# Side-chain changes in a minibinder against a bacterial MmcQ/YjbR family protein

The site on this bacterial MmcQ/YjbR family DNA-binding protein poses a problem of mixed chemistry. Aromatic and aliphatic side chains lie among lysines and arginines, so a binder has to cover nonpolar surface while leaving charged groups with water or a partner. The starting design is a minibinder of 64 residues.

Target sequence: MERAAEPAERFRRLCLALPEAYEQETWGSATYRVRGRIFAMQGGEARAVTVTCKSPPGVRDAMVQEDPGRFYVPPYVGPKGWIGVRLSSAVDWAELADLIEWSYRATAPKRVAARLDGAGR

Starting binder sequence: MLKTEKEARAYGELLKEMAIKEKGYKGDIEVEVHKEPDHYVAVLWDKIADGMIFKASSLNDILR

Folding the sequences together gives this model.
Amino acid sequence: MERAAEPAERFRRLCLALPEAYEQETWGSATYRVRGRIFAMQGGEARAVTVTCKSPPGVRDAMVQEDPGRFYVPPYVGPKGWIGVRLSSAVDWAELADLIEWSYRATAPKRVAARLDGAGR
Amino acid sequence: MLKTEKEARAYGELLKEMAIKEKGYKGDIEVEVHKEPDHYVAVLWDKIADGMIFKASSLNDILR
Repeated sequence: MERAAEPAERFRRLCLALPEAYEQETWGSATYRVRGRIFAMQGGEARAVTVTCKSPPGVRDAMVQEDPGRFYVPPYVGPKGWIGVRLSSAVDWAELADLIEWSYRATAPKRVAARLDGAGR
Repeated sequence: MLKTEKEARAYGELLKEMAIKEKGYKGDIEVEVHKEPDHYVAVLWDKIADGMIFKASSLNDILR
């Protein structure tokens, strides 16, 4: 059995699977970008890896209220509509993938994001 | 820790200058200063990337 991928590595792969997505490390922090704009970031402190991305209006507050152990309002970017996700506990990867895709669609040019629609049914 | 708004602003502007001049960062950096309960944080926001690219709570937070 192969060693299980760390949650941060799985998050990275989810981001990079999106059309034209690329990683840009900015002074020790990973950012995930499309056409120069950031749609997701990895953060957190020593023992608690977190990730952040943009969130649909209203959905973030509901998610944080329902599950504050997994979701939070990140400092500084939270007032701008970002959600934080703790990767130190059990992660619902389908749910996280949906959050990442929403952030990507809100960030990428429409024609670039449309490749997701052409690739899947 | 950055204890005052002026310290955080000054350090943030220094970091912005270093990012552009020494690290060759391409973007439109705006310095935001945020108050925490017992210190201040300088945030570098890139208006083109539409996101935070760095934050500093102390003089030990440096651009690597």

All structures and rankings here come from computation, and none from laboratory measurement. In the starting model, the binder's first helix, third strand and loops gather around target W27, while its sheet meets target Y76, V77 and K80. Binder A49 and D50 contact target I38 and K54, respectively. Each mutant is made from the running best and compared with it.

## E32D

E32D ranks about the same as the starting design and is not kept. In the binder's first strand, E32 forms a salt bridge with target K80, whereas aspartate, one methylene shorter, holds no steady contact. The salt bridge therefore seems to add little to predicted binding.

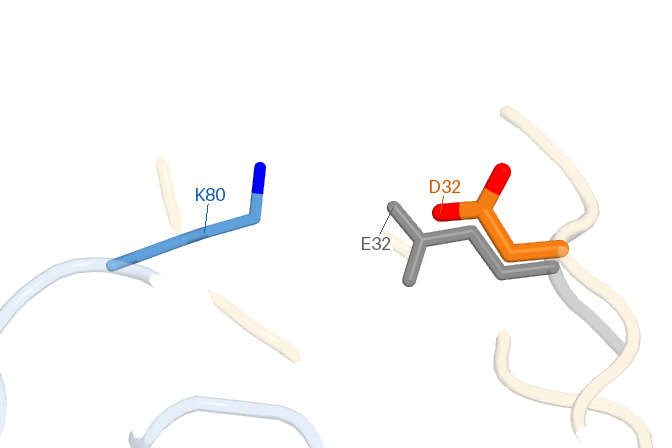
E32D beside target K80, with the old side chain in gray, the new one in orange and the target residue in blue. Dashes in these pictures mark polar contacts in a single prediction; the text follows the consensus of the predictions, so the two can differ.

## R64D

Reversing the charge of the binder's last side chain with R64D leaves the ranking essentially unchanged. Both residues only graze target W27, which may explain the tolerance. Binder I53 gains a contact with target T26, but the starting design remains the running best.

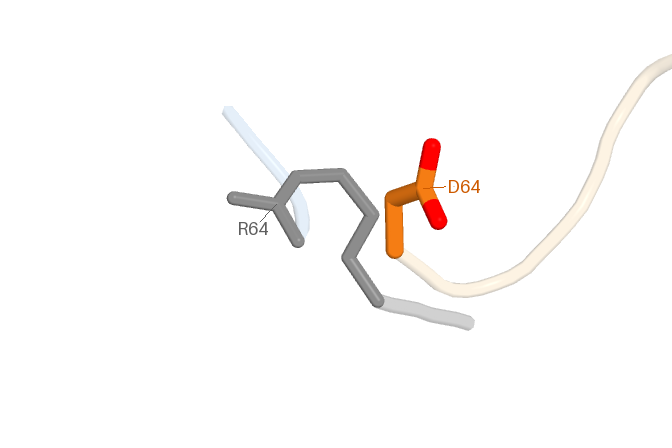
R64D, with no target residue near enough to be drawn.

## K23L

The K23L mutant ranks level with the running best and is set aside. From the binder's first helix, K23 lies against target W27, while leucine hardly reaches the ring. This contact appears dispensable, at least with leucine in its place.

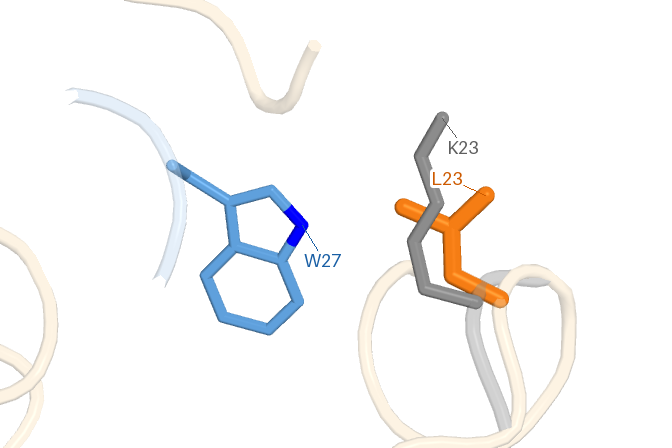
K23L beside target W27.

## G51A

G51A ranks better and becomes the running best. Glycine in the binder's third strand makes only marginal contact with target I38, whereas alanine rests against both I38 and W82. The added methyl group probably fills a small nonpolar space between them, and it may also restrain the strand's backbone.

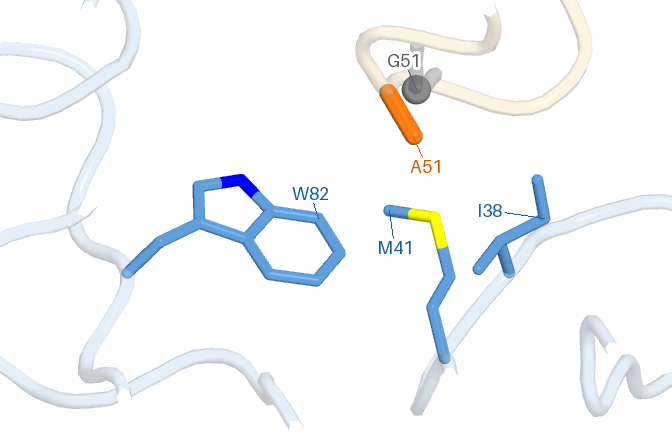
G51A with target I38, M41 and W82.

## A51E

With A51E, the design ranks far worse, so alanine stays. Its contacts with target I38 and W82 give way to a complex that cannot be modelled reliably. A plausible cause is that glutamate brings both extra length and a charge into a confined, nonpolar spot.

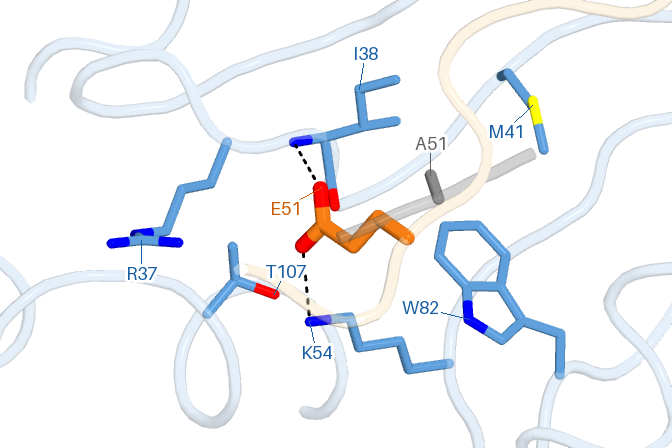
A51E among target R37, I38, M41, K54 and W82.

## A51F

A51F ranks worse and is discarded. Phenylalanine is nonpolar like the alanine that meets target I38 and W82, yet the binder's placement becomes uncertain. Together, the variants at binder position 51 suggest room for a methyl group but not for a large side chain of either chemistry.

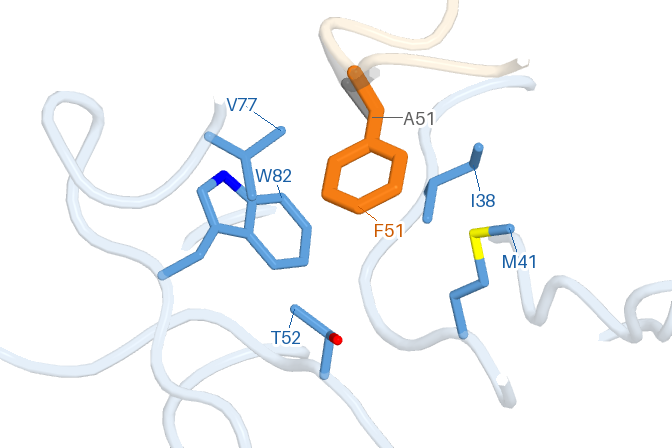
A51F among target I38, M41, V77 and W82.

## A19L/A49L

The double mutant A19L/A49L ranks far worse and is dropped. In the running best, A19 in the first helix touches target W27, while A49 in a loop lies against target I38 and shares a backbone hydrogen bond with it. The mutant has no dependable bound arrangement. Leucine may crowd either site, but the two effects cannot be separated.

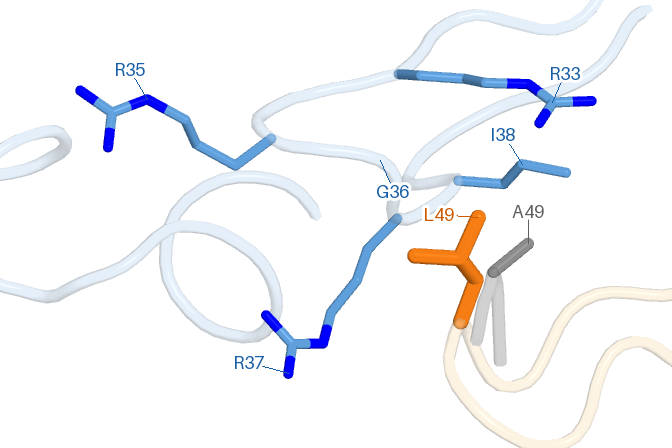
A49L, laid onto the earlier design's pose, near target R33, G36, R37 and I38.

## A49D/D50T

A49D/D50T ranks far worse, leaving the running best in place. It puts a charge where binder A49 meets target I38 and removes the carboxylate that pairs binder D50 with target K54. Either change could be costly, and the modelled complex is too uncertain to show what replaces those contacts.

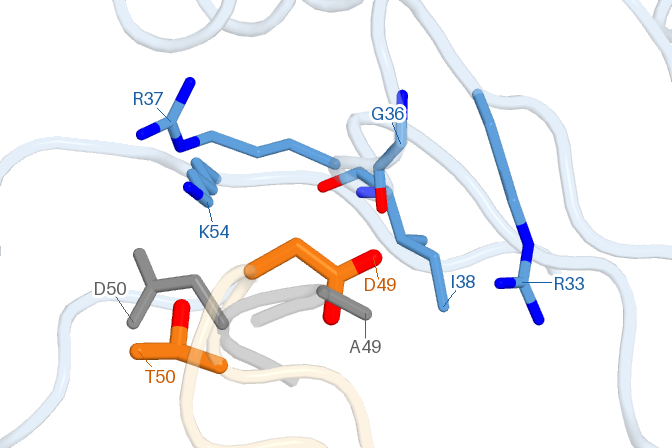
A49D/D50T, laid onto the earlier design's pose, near target R37, I38 and K54.

## L14K/K47L/L63I

L14K/K47L/L63I ranks better, and all three mutations join G51A in the running best. Binder positions 14, in the first helix, and 47, in a loop, have no persistent target contact before or after. At loop position 63, isoleucine lies against target W27 as leucine does. The contacts do not explain the gain, and no single mutation can take the credit.

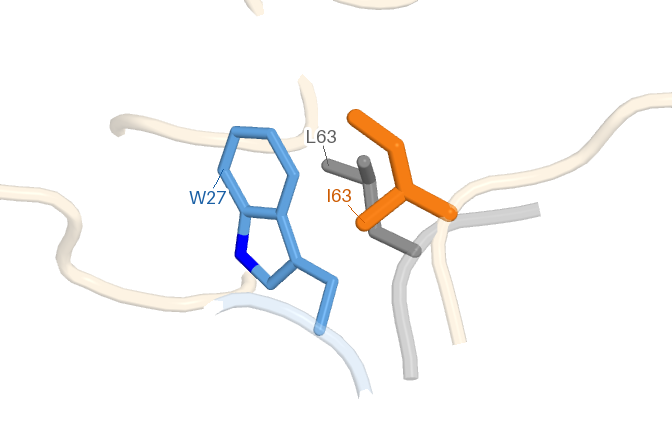
L63I beside target W27.

## E32T/A49L

Combining E32T with A49L gives a mutant that ranks far worse and is not retained. The mutations affect the salt bridge to target K80 and the contact with target I38, and the binder can no longer be placed with confidence. A49L is the likelier cause, since E32D loses that salt bridge without penalty and every mutant replacing binder A49 fares badly. However, A49L is not tested alone.

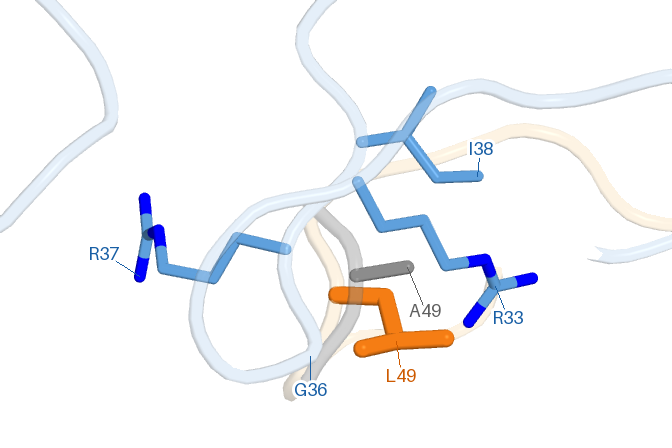
A49L with target R33, G36, R37 and I38.

## I63F

I63F ranks worse, so the running best keeps isoleucine. Phenylalanine in this binder loop still contacts target W27, while elsewhere binder E32 loses its salt bridge to target K80. Given the E32D result, that loss is an unlikely explanation by itself. The larger ring may fit beside W27 less well than an aliphatic side chain.

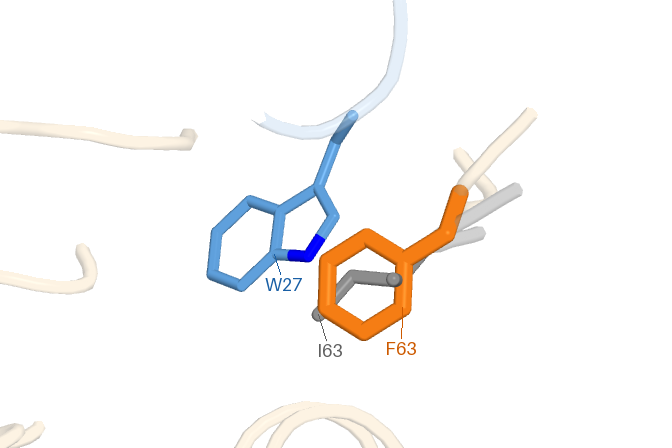
I63F beside target W27.

## V41M

The binder mutation V41M ranks worse and is not carried forward. Both residues contact target Y76 from the second strand, so the contacts offer no clear reason. Compact, β-branched valine may support the strand and the neighbouring ring better than flexible methionine does.

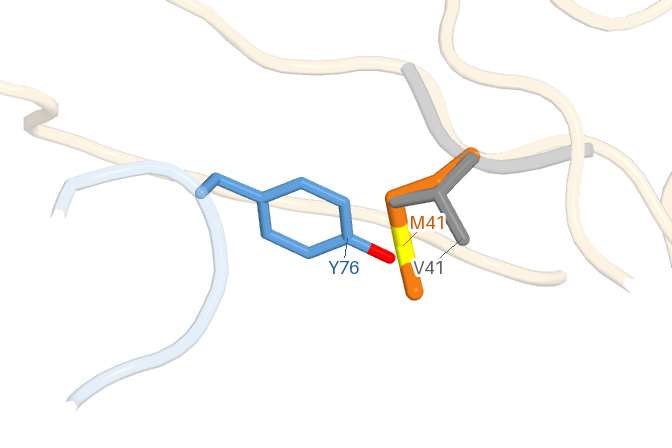
Binder V41M beside target Y76.

## V43T/L44M/K55F

V43T/L44M/K55F ranks worse, and the running best stands. In the binder's second strand, T43 keeps only a trace of valine's contact with target Y76, and M44 loses leucine's faint contact with target W27. In the third strand, F55 meets target Y76 as lysine does and also reaches target M41.

The binder shifts as well. Its A49 and A51 now touch target R37, and D50 gains a backbone hydrogen bond to target K54. Meanwhile, binder A19 and Y25 leave target W27, and Y25 loses a hydrogen bond to target R33. These losses may outweigh the gains, though the shift cannot be assigned to one mutation.

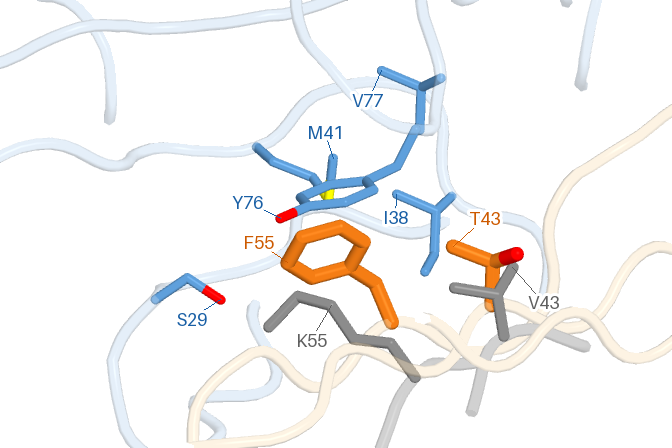
K55F and V43T, with the old binder laid onto the new pose, near target M41, Y76 and V77.

## E32D/I63L

E32D/I63L ranks better and takes over as the running best. Binder D32 gives up the salt bridge with target K80, and position 63 returns to its original leucine, still against target W27. These contacts do not account for the improvement. E32D alone is neutral in the starting design, which hints at a role for leucine, but neither mutation is isolated in the present background.

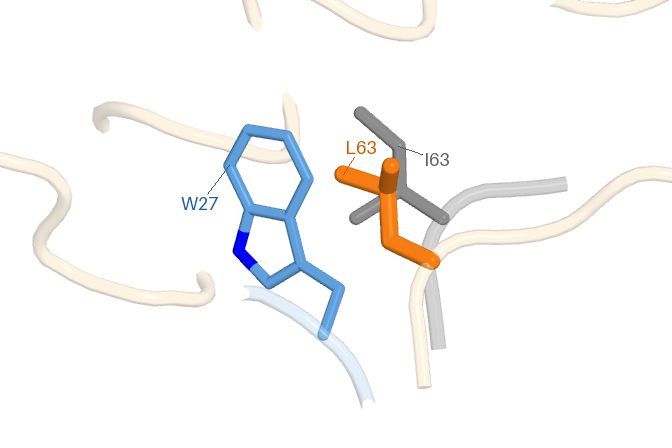
I63L beside target W27.

## L59P

L59P makes no appreciable difference to the ranking and is not adopted. Neither residue has a steady target contact, and this binder loop apparently accommodates proline's restricted backbone.

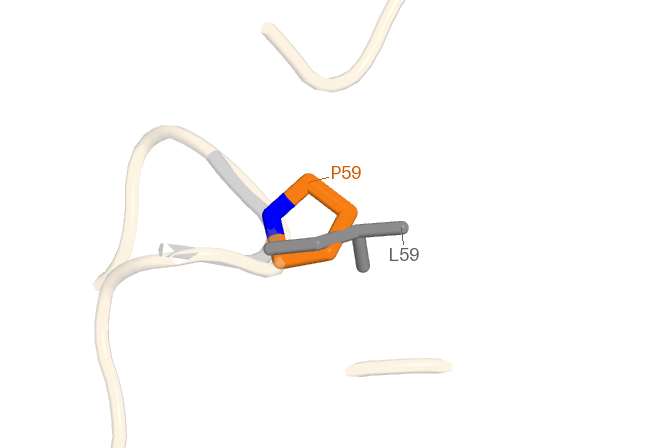
L59P, with no target residue close enough to appear.

## I48E/A51G/I62T

The I48E/A51G/I62T mutant ranks far worse and is rejected. In the binder's loops, position 48 only brushes target G36 and R37 before and after, and position 62 has no steady contact in either form. Glycine at 51 loses alanine's contact with target W82 and most of that with I38. This reversal of G51A probably contributes, although the other mutations may add to the drop.

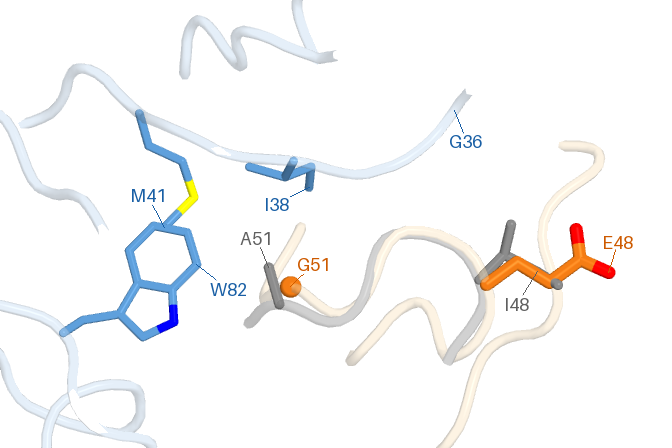
A51G and I48E with target G36, I38, M41 and W82.

## The final design: L14K/E32D/K47L/G51A

The best design overall is the one produced by E32D/I63L. It differs from the start by L14K/E32D/K47L/G51A, ranks far better than the start, and has a confidently predicted interface. Of its mutations, only G51A shows a benefit on its own.

Final binder sequence: MLKTEKEARAYGEKLKEMAIKEKGYKGDIEVDVHKEPDHYVAVLWDLIADAMIFKASSLNDILR

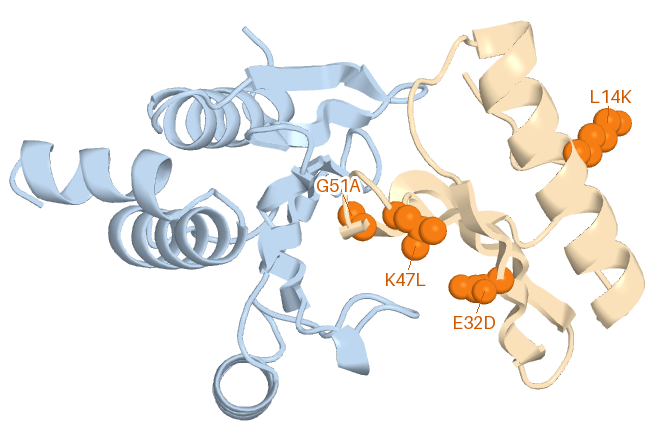
The final complex, with the target in pale blue, the binder in pale orange and the side chains that differ from the start as orange spheres.

## What the target wants from a binder

The predictions favor largely nonpolar cover for two aromatic residues in the target's loops. Target W27 is surrounded by binder A19, K23, Y25, I53, F54 and L63. Target Y76 meets binder H34, V41, V43, M52 and K55, while binder W45 extends this patch over target V77 and K80. Valine is preferred to methionine at binder position 41, and an aliphatic residue to phenylalanine at 63. Many of the other positions are never varied, so their roles rest on the modelled structure alone.

The clearest preference is for small side chains near target I38 and W82. Alanine is the best residue tried at binder position 51. It also appears favored at 49, where the backbones hydrogen bond, although that evidence comes from combined mutations.

Among polar contacts, the best model pairs binder D50 with target K54, binder Y25 with target R33 and binder E36 with target Y76, while the salt bridge to target K80 appears optional. The predictions argue against glycine, glutamate or phenylalanine at binder position 51, against combinations that put bulk or charge at 49, and against changes that draw the binder away from target W27.